# Design Review: A Minibinder for a CopG-Family Ribbon-Helix-Helix Protein

The target is a ribbon-helix-helix protein of the CopG family from Eubacteriales; the sequence shown may be one domain of it.

Target sequence: MLVRNKKQVQKSFRIDEDVERDLGLLSQITGRSQNELANVALEELLQDNSIHFLNIVILEHYESEVENADEIAPFILGGLEVQFAPVDGTSEIEITSIVRDGEKELDKYTKRIDECNGNELENYLMSLSMYIDVKAEDTVQYLKDRTDYRDYVKVRNK

Starting binder, 66 residues: MSELEKELLRALMEALMEAFDEIDELKEELGLSESEKWELINAVFKAFKAIQRESLKIVEEYEKNQ

The predicted pose of the binder on its target:
């Protein structure tokens, strides 16, 4: 198994002196290199903040589709598909989340959200992070696969 | 995915949404900044991911021993 066949790059950071001291001590206590400890810490930080990766693309997808189309196209990222069905005569929308492994449907869940009730829609869409582990690379892949989607990375770097 | 795992994930999604709604109420009640709100969002998200991870392990072990 080639679990460690990842490319590595070198990055430089300035860190507080007490952080550097404590990292050195932890390295000695555990016998793990500071590089290994730093990689683990950064991976955990990215995982802990992965909701931002999902939030960026799913909310902007919804908002763009509502503004520009009579029918809201499904959002698709990795194994997650999200369908949006406005409920005629109401301010509610039925949101169906489908989790797939290839062509096999693993789960399907429908929830009705009132778009006029505070931030419920945004909060529900963020909660879909429990269905998948979205990473920055998934977001980048999503942007590359959609020709009608703006270059999100360039806009964000302004 | 087993039926028990599906029910667990759905329950966690519902609970997470409710926690985010409570953070919105807290933001208005205490006059929190957007930065403070997002600190709470991230903290709750991190806790729920940890709960999900450990809960799925328990379910998998339970079902393996059936």
């Amino acid at each position: 198994m080639l679990v460690r066949n990842k490319k590595q790059v070198q990055k430089s950071f300035r860190i507080d002196e007490d952080v550097e001291r404590d990292l050195g001590l932890l390295s000695q206590i555990t016998g793990r290199s500071q590089n290994e400890l730093a990689n683990v810490a950064l991976e955990e930080l990215l995982q802990d903040n992965s909701i931002h990766f999902l939030n960026i693309v799913i909310l902007e997808h919804y908002e763009s589709e509502v503004e520009n189309a009579d029918e809201i196209a499904p959002f698709i990222l990795g194994g997650l598909e999200v369908q949006f069905a406005p409920v005629d005569g109401t301010s509610e929308i039925e949101i169906t989340s489908i989790v797939r492994d290839g062509e096999k449907e693993l789960d399907k869940y429908t929830k009705r959200i009132d778009e006029c009730n505070g931030n419920e829609l945004e909060n529900y869409l963020m909660s879909l992070s429990m269905y998948i582990d979205v990473k920055a690379e998934d977001t980048v892949q999503y942007l590359k696969d959609r020709t009608d989607y703006r270059d999100y990375v360039k806009v964000r770097n302004k | 995915m087993s039926e028990l795992e599906k029910e667990l994930l759905r329950a966690l999604m519902e609970a997470l949404m409710e926690a985010f709604d409570e953070i919105d109420e807290l933001k208005e009640e205490l006059g929190l900044s957007e930065s403070e709100k997002w600190e709470l969002i991230n903290a709750v998200f991190k806790a729920f991911k940890a709960i999900q991870r450990e809960s799925l392990k328990i379910v998998e072990e339970y079902e393996k021993n059936q």

No measured affinities stand behind anything said here about binding: the structures and the outcomes alike are computed predictions.

## Step 1: histidine in place of Arg10, alanine in place of Met17

Both residues sit on the binder's first helix. Arg10 forms a salt bridge with the target's Asp107, hydrogen-bonds to the backbone of Lys108 and packs against Tyr109. Met17 lies against Lys111, Ile113, Glu120, Asn123 and Tyr124.

Our calculations indicate that the two replacements together favor complex formation with the target, so both are carried forward into a new running best. His10 hydrogen-bonds to Asp107 and Tyr131 and packs on Asp107 and Tyr109, while Ala17 touches only Tyr124. The pair gives up more contact than it gains, so the contacts alone don't explain the improvement. One possibility is that a small residue at 17 relieves crowding.

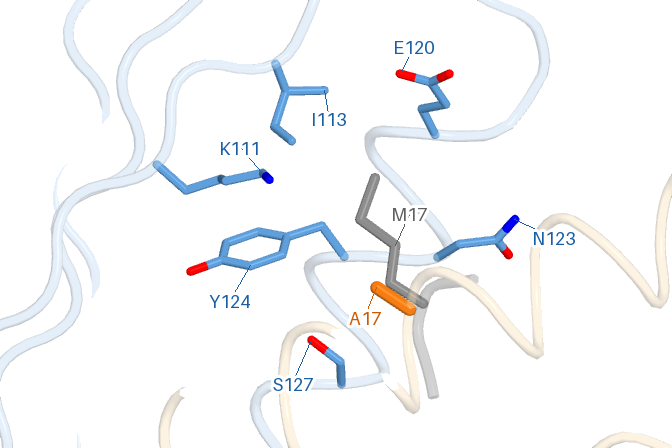
Alanine in place of Met17, with the old side chain gray, the new one orange and target residues including Lys111, Glu120, Asn123 and Tyr124 blue. In every panel, a dashed line is a polar contact in that particular model; the description keeps to bonds found in a majority of the models.

## Step 2: valine in place of His10, leucine in place of Ile41

His10 holds the hydrogen bonds to Asp107 and Tyr131 just described. Ile41, on the binder's second helix, packs on the target's His52.

The valine-and-leucine variant, set against the running best, is predicted to be a far weaker binder of the target, and it is set aside. Val10 rests on Tyr109 and Tyr131, and Leu41 only grazes Ile51. Binder Lys6 picks up a salt bridge with Asp107, which evidently doesn't compensate. The likely reason is that valine's side chain cannot hydrogen-bond, leaving Asp107 and Tyr131 without their partner at position 10.

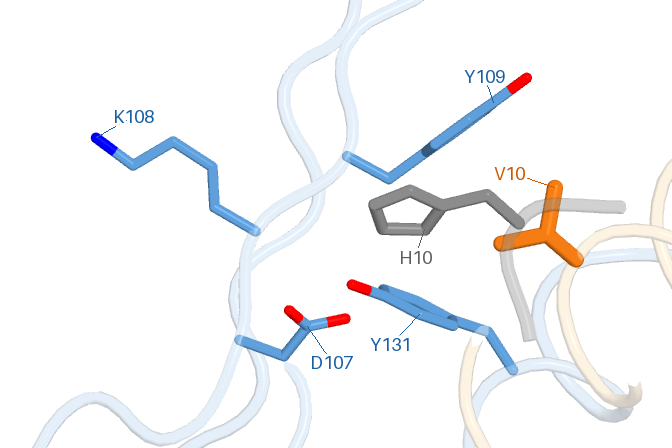
Valine in place of His10, near target residues Asp107, Lys108, Tyr109 and Tyr131.

## Step 3: lysine in place of Leu16, glycine in place of Ala17

These are neighbors on the first helix. Leu16 packs on the target's Ser127 and Met130, and Ala17 on Tyr124.

The variant with Lys16 and Gly17 should, by prediction, bind the target less tightly than the running best, which stays as it was. Lys16 keeps the packing and adds a hydrogen bond to Ser129, but Gly17 hardly meets Asn123 and Ser127. Elsewhere, binder Lys49 loses its hydrogen bond to the backbone of Ser129. A charged side chain is probably a poor substitute for a greasy one beside Met130, though the glycine may share the blame.

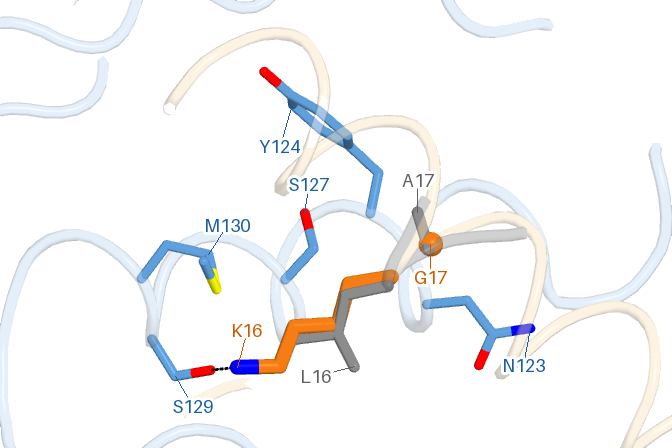
Lysine in place of Leu16 and glycine in place of Ala17, near target residues Tyr124, Ser127, Ser129 and Met130.

## Step 4: methionine in place of Leu12, serine in place of Asn42

Leu12, on the first helix, packs on the target's Met130. Asn42, on the second, hydrogen-bonds to Asn49 and His52.

Predicted affinity for methionine at 12 with serine at 42: no real departure from the running best, which is kept. Met12 still packs on Met130, and Ser42 still reaches both Asn49 and His52. The likely reason is that each replacement preserves the character of the old residue, greasy for greasy and polar for polar.

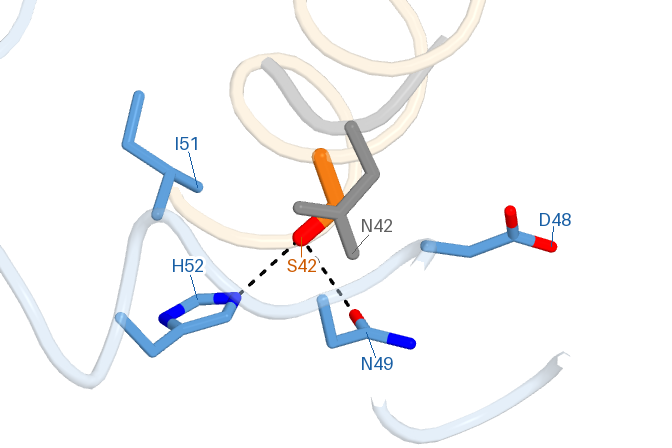
Serine in place of Asn42, near target residues Asp48, Asn49, Ile51 and His52.

## Step 5: tyrosine in place of Leu9, leucine in place of Ile41

Leu9, on the first helix, packs on the target's Met130 and Tyr131. Ile41 again starts out against His52.

As a result of these replacements, predicted affinity toward the target is neither gained nor lost to any clear degree, and the running best stands. Tyr9 keeps Tyr131 but leaves Met130, while Leu41 makes only slight contact with Met126. An aromatic ring can still pack on Tyr131, which may be all this position needs. The result also bears on step 2: leucine at 41 appears here without a penalty, so valine at 10 is the likelier cause of that large drop.

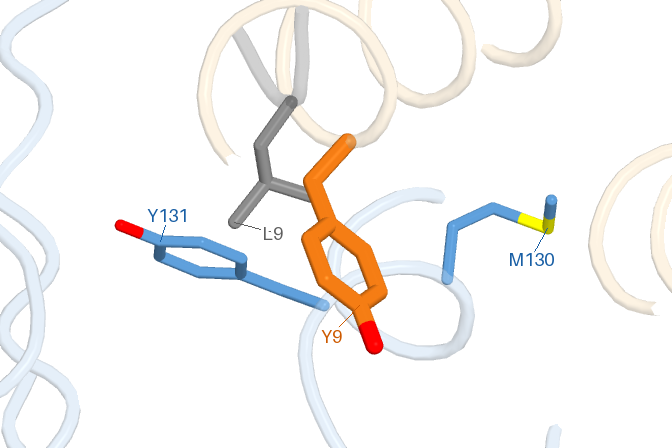
Tyrosine in place of Leu9, near target residues Met130 and Tyr131.

## Step 6: isoleucine in place of Leu9, aspartate in place of Glu14

Leu9 packs on Met130 and Tyr131 as before. Glu14, also on the first helix, forms a salt bridge with the target's Lys111, hydrogen-bonds to Tyr109 and packs on both.

The binder with Ile9 and Asp14 should bind the target about as avidly as the running best, according to the predictions, and the running best is unchanged. Ile9 keeps Tyr131. Asp14 keeps the salt bridge and the hydrogen bond, losing only its packing on Lys111. Aspartate carries the same negative charge as glutamate, which probably explains why the shorter side chain is tolerated.

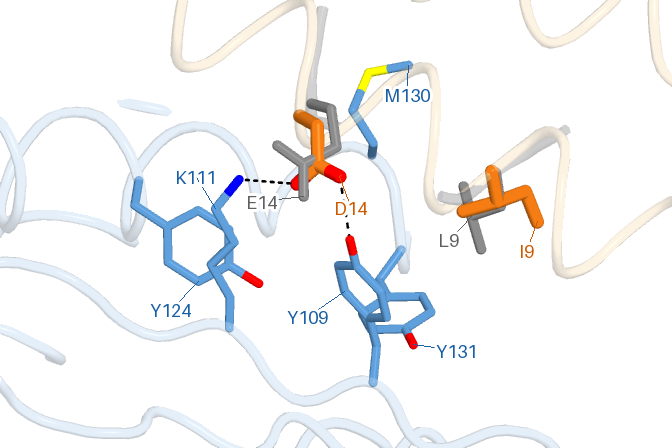
Isoleucine in place of Leu9 and aspartate in place of Glu14, near target residues Tyr109, Lys111, Met130 and Tyr131.

## Step 7: lysine in place of Asp24, glutamate in place of Gln52

Asp24, toward the end of the first helix, hydrogen-bonds to the target's Asn123. Gln52, on the second helix, hydrogen-bonds to the backbone of Met130 and packs on its side chain.

Our calculations indicate that this pair disfavors complex formation with the target, and neither replacement is kept. Around Lys24 the contacts look richer: a salt bridge with Glu122, a hydrogen bond to Asn123, and packing on Asn119 and Asn123. Glu52 still packs on Met130 but loses the hydrogen bond to its backbone. That loss may be what costs affinity, since nothing at position 24 explains the decline.

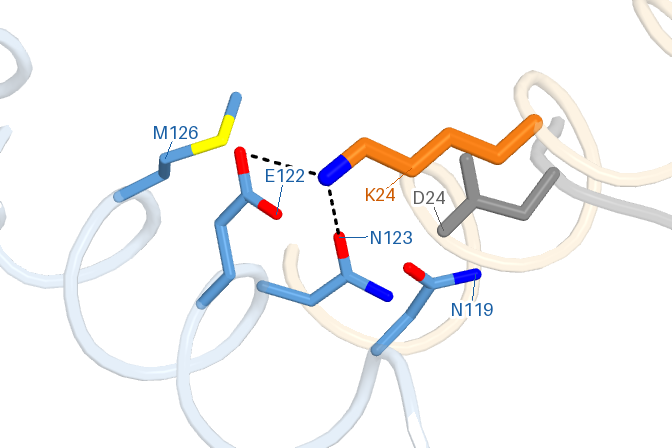
Lysine in place of Asp24, near target residues Asn119, Glu122, Asn123 and Met126.

## Step 8: lysine in place of Ile41, asparagine in place of Phe45

Both positions are on the second helix. Ile41 packs on the target's His52, and Phe45 on Ile51 and Ser129.

The variant with Lys41 and Asn45, set against the running best, is predicted to be a stronger binder of the target. Both replacements are carried forward, joining His10 and Ala17. Lys41 hydrogen-bonds to Asn123 and packs on Met126; Asn45 hydrogen-bonds to Ser129 and still packs on Ile51. The gain plausibly comes from polar side chains meeting polar target residues that greasy ones could not satisfy. The share owed to each is unknown.

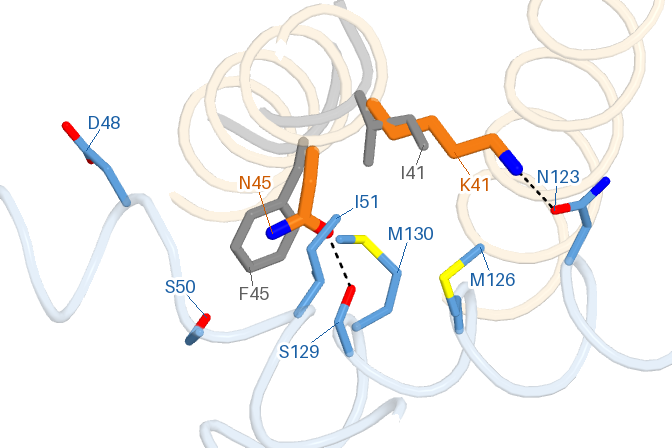
Lysine in place of Ile41 and asparagine in place of Phe45, near target residues Ile51, Asn123, Met126 and Ser129.

## Step 9: methionine in place of Leu16, leucine in place of Lys41

Leu16 packs on the target's Ser127 and Met130. Lys41 holds its hydrogen bond to Asn123 and its packing on Met126.

The variant with Met16 and Leu41 should, by prediction, bind the target less tightly than the running best, and it is dropped. Met16 keeps both of its neighbors; Leu41 keeps Met126 but not the hydrogen bond. Farther off, binder Met13 loses its packing on Tyr109 and its backbone hydrogen bond to Ser127, and Phe48 comes away from Met130. These scattered losses hint at a poorer overall fit, but don't show which replacement is responsible.

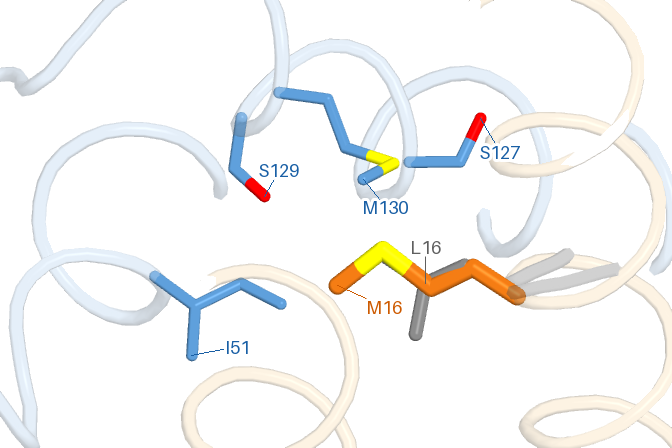
Methionine in place of Leu16, near target residues Ile51, Ser127, Ser129 and Met130.

## Step 10: glycine in place of Leu16, leucine in place of Ala17

Leu16 still packs on Ser127 and Met130, and Ala17 on Tyr124.

Predicted affinity for glycine at 16 with leucine at 17: a large decline from the running best, which remains in place. Gly16 scarcely meets Met130, while Leu17 spreads over Lys111, Asn123 and Tyr124. Binder Phe20 moves onto Ser127 and Met130, but His10 loses its packing on Asp107 and Met13 its packing on Met130. Glycine has no side chain to cover Met130, which probably matters, although the larger residue at 17 could contribute.

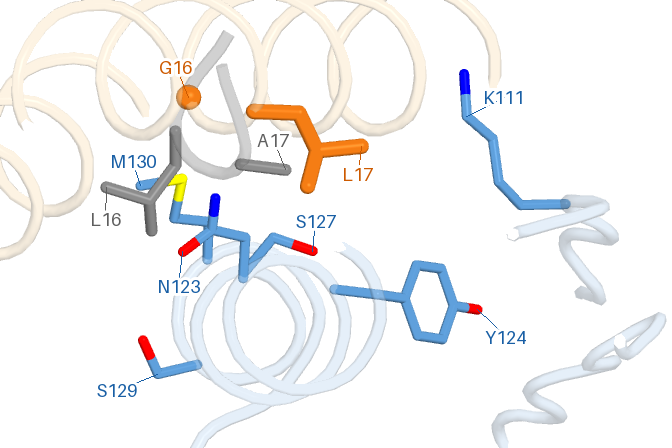
Glycine in place of Leu16 and leucine in place of Ala17, near target residues Lys111, Asn123, Tyr124 and Met130.

## Step 11: glutamate in place of Ala17, tryptophan in place of Phe20

Ala17 packs on the target's Tyr124. Phe20, one turn along the first helix, packs on Asn123 and Met126.

As a result of glutamate at 17 and tryptophan at 20, predicted affinity toward the target is lost, and the running best is retained. Locally the contacts grow: Glu17 forms a salt bridge with Lys111 and packs on Tyr124, and Trp20 covers Ile51, Asn123, Met126 and Ser127. They therefore don't explain the result. Both new side chains are bigger than the old, so crowding is a reasonable suspicion.

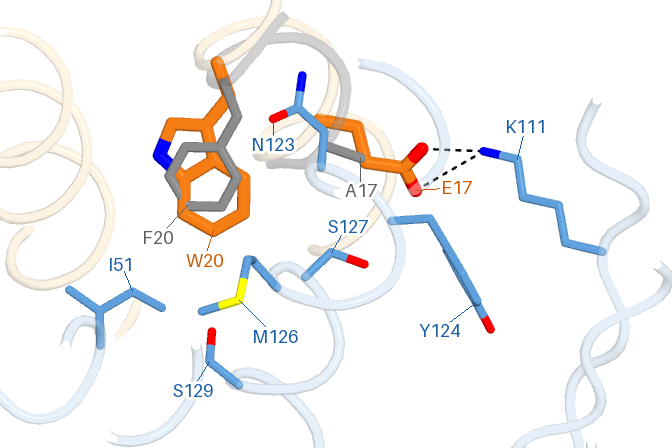
Glutamate in place of Ala17 and tryptophan in place of Phe20, near target residues Ile51, Lys111, Tyr124 and Met126.

## Step 12: alanine in place of Asn42, alanine in place of Phe48

Asn42 hydrogen-bonds to the target's Asn49 and His52 and packs on Asn49. Phe48, also on the second helix, packs on Met130.

The binder with both alanines should bind the target about as avidly as the running best, on these predictions, and nothing is carried forward. Ala42 has only faint contact with Asp48, Asn49 and Ile51, while Ala48 still packs on Met130. The small, greasy alanine apparently suffices at 48, and the hydrogen bonds from Asn42 seem to add little, unless one change masks the other.

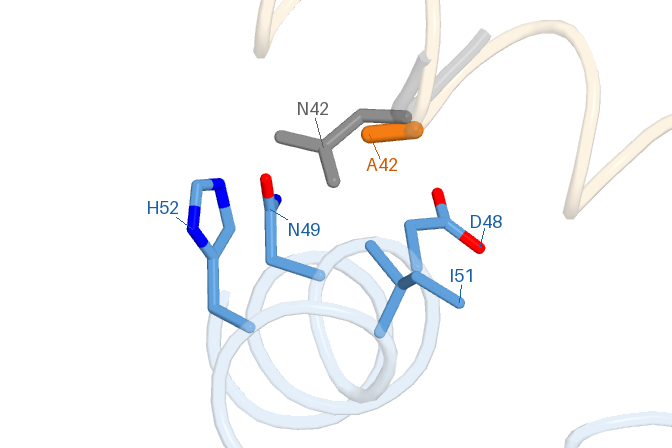
Alanine in place of Asn42, near target residues Asp48, Asn49, Ile51 and His52.

## Step 13: methionine in place of His10, serine in place of Met13

His10 hydrogen-bonds to Asp107 and Tyr131. Met13, one turn along, packs on the target's Tyr109, Tyr124, Met130 and Tyr131, and its backbone hydrogen-bonds to Ser127.

Our calculations indicate that these replacements strongly disfavor complex formation with the target, and the running best is kept. Met10 packs only on Tyr109. Ser13 adds side-chain hydrogen bonds to Ser127 but no longer packs on Tyr109 or Tyr124, and binder Glu14 loses its salt bridge with Lys111. The likely reason is a swap of characters: a greasy residue where a polar one served, and a small polar one where greasy bulk served.

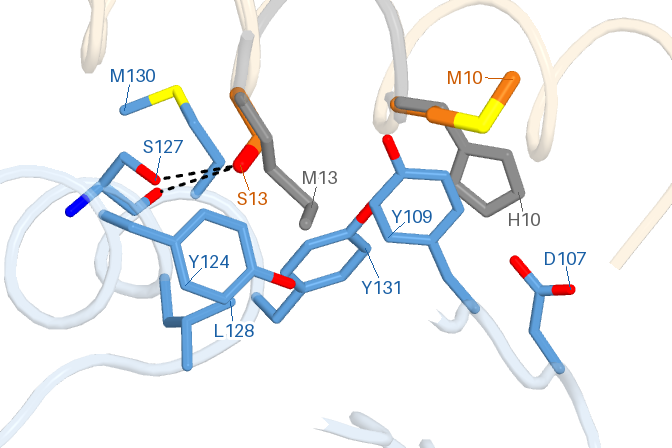
Methionine in place of His10 and serine in place of Met13, near target residues Asp107, Tyr109, Tyr124 and Tyr131.

## Step 14: methionine in place of Trp38, histidine in place of Lys41

Trp38, on the second helix, packs on the target's Ile51, His52, Asn55 and Met126. Lys41 hydrogen-bonds to Asn123 and packs on Met126.

The variant with Met38 and His41, set against the running best, is predicted to be an equivalent binder of the target, so the running best stands. Met38 keeps only His52; His41 packs on His52 and Met126 without the hydrogen bond to Asn123. Thinner contacts would suggest a loss, so they don't explain the result. Methionine may simply retain enough greasy bulk at 38.

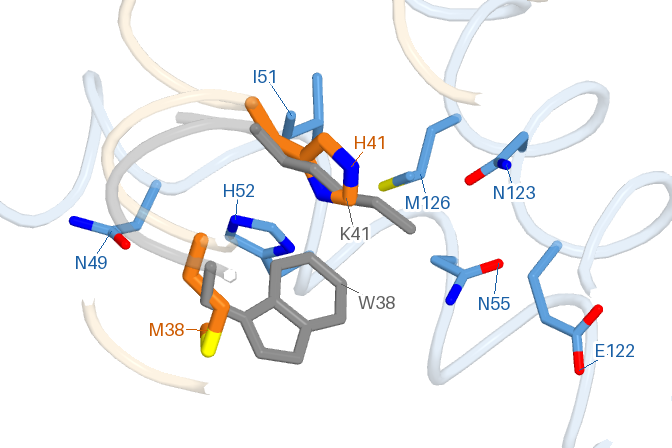
Methionine in place of Trp38 and histidine in place of Lys41, near target residues Ile51, His52, Asn123 and Met126.

## Step 15: threonine in place of Trp38, tyrosine in place of Lys41

The same two positions change again, from the same starting contacts: Trp38 across Ile51, His52, Asn55 and Met126, and Lys41 on Asn123 and Met126.

The variant with Thr38 and Tyr41 should, by prediction, bind the target less tightly than the running best, and it is not adopted. Thr38 packs on His52, and Tyr41 on His52 and Met126. Those are the same partners as in step 14, so the contacts don't separate the two outcomes. Threonine is smaller and less greasy than methionine, which may be the difference, though tyrosine at 41 is not cleared.

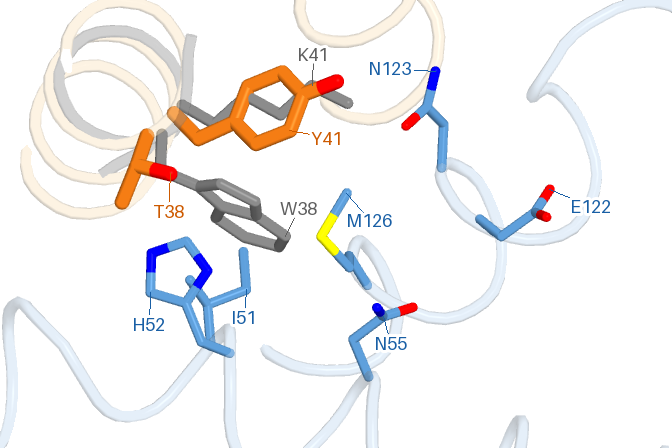
Threonine in place of Trp38 and tyrosine in place of Lys41, near target residues Ile51, His52, Asn123 and Met126.

## Step 16: arginine in place of Ala17, alanine in place of Phe20

Ala17 packs on the target's Tyr124, and Phe20 on Asn123 and Met126.

Predicted affinity for arginine at 17 with alanine at 20: a large decline from the running best, which is unchanged. The modelled complex is too uncertain to read any new contacts from it. Arginine is long and charged where alanine is small and neutral, and alanine gives up the aromatic bulk of Phe20; either could be at fault.

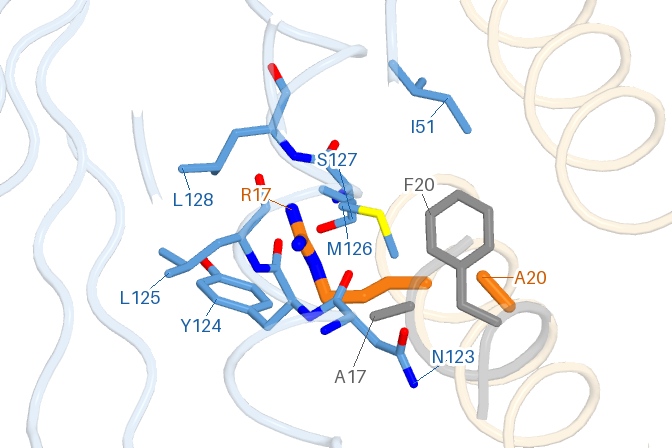
Arginine in place of Ala17 and alanine in place of Phe20, laid onto the earlier design's pose, near target residues Asn123, Tyr124 and Met126.

## Step 17: aspartate in place of Asn42, arginine in place of Asn45

Asn42 hydrogen-bonds to the target's Asn49 and His52. Asn45 hydrogen-bonds to Ser129 and packs on Ile51.

As a result of aspartate at 42 and arginine at 45, predicted affinity toward the target is lost, and the running best remains. Asp42 has no lasting contact with the target, and Arg45 keeps Ile51 but not Ser129. Alanine at 42 was tolerated in step 12 without those hydrogen bonds, so their absence alone is a weak explanation. The added charges, or the lost bond to Ser129, are likelier reasons.

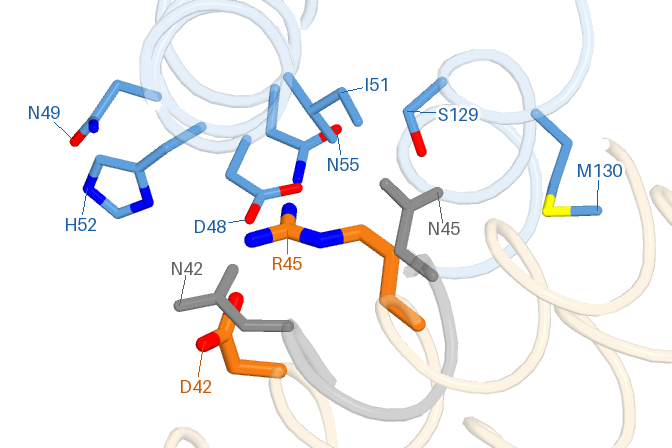
Aspartate in place of Asn42 and arginine in place of Asn45, near target residues Asn49, Ile51, His52 and Ser129.

## Step 18: phenylalanine in place of Met13, glutamate in place of Lys49

Met13 packs on the target's Tyr109, Tyr124, Met130 and Tyr131. Lys49, on the second helix, forms a salt bridge with Asp133, hydrogen-bonds to the backbone of Ser129 and packs on Met130.

The binder with Phe13 and Glu49 should bind the target far less avidly than the running best, the predictions say, and it is rejected. Its placement on the target is too unsure for contacts to be assigned. Glutamate would set a negative charge near Asp133 where a positive one had been, a likely source of repulsion. Phenylalanine's part remains open.

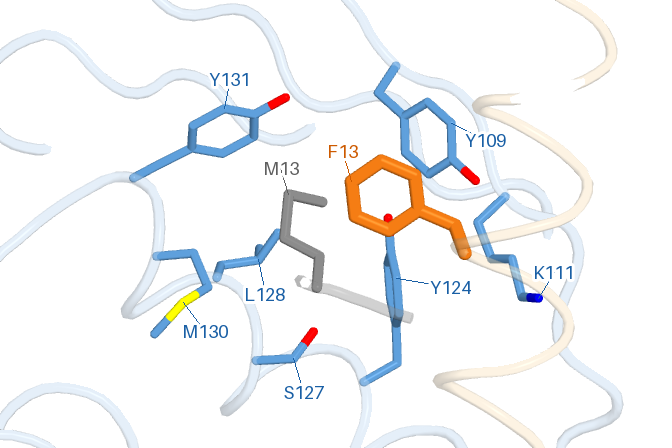
Phenylalanine in place of Met13, laid onto the earlier design's pose, near target residues Tyr109, Tyr124, Met130 and Tyr131.

## The final design

The overall best is the design reached in step 8, carrying His10, Ala17, Lys41 and Asn45. It is predicted to bind far better than the starting binder, with a confidently modelled interface.

Final binder: MSELEKELLHALMEALAEAFDEIDELKEELGLSESEKWELKNAVNKAFKAIQRESLKIVEEYEKNQ

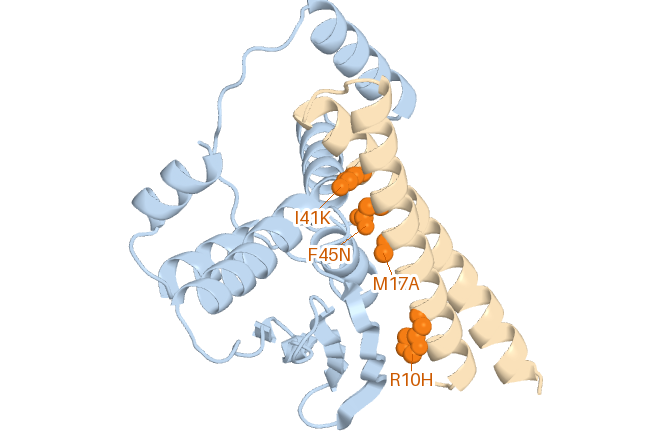
The whole final complex, with the target pale blue, the binder pale orange and the side chains that differ from the start shown as orange spheres.

## What this target wants from a binder

The predictions favor a first helix with a greasy center and polar flanks. Position 10 wants a side chain that can hydrogen-bond to Asp107 and Tyr131; histidine does best, and both greasy substitutes accompany large drops. Position 13 favors methionine among the target's tyrosines and Met130, with serine and phenylalanine each part of a large decline. Position 16 favors leucine over lysine, methionine or glycine. Position 17 favors alanine: glycine, leucine, glutamate and arginine all appear in weaker variants. Phenylalanine looks best at 20, though its alternatives were tried only alongside changes at 17.

On the second helix, the predictions favor asparagine at 45, near Ser129, and a positive charge at 49, facing Asp133. Lysine serves well at 41, but histidine is tolerated there, so its hydrogen bond to Asn123 isn't clearly essential. Position 38 seems to want greasy bulk, whether tryptophan or methionine. Asp24 and Gln52 are best left alone until they are tested separately.

There is freedom at 9 and 12 for other greasy or aromatic residues, at 14 for either acid, at 42 for small neutral residues, and at 48 for alanine. What to avoid is greasy side chains at 10, bulk or charge at 17, loss of greasy cover over Met130, and negative charge near Asp133. Most of these lessons rest on paired replacements, so single changes at 13, 16, 17 and 20 would sharpen them most.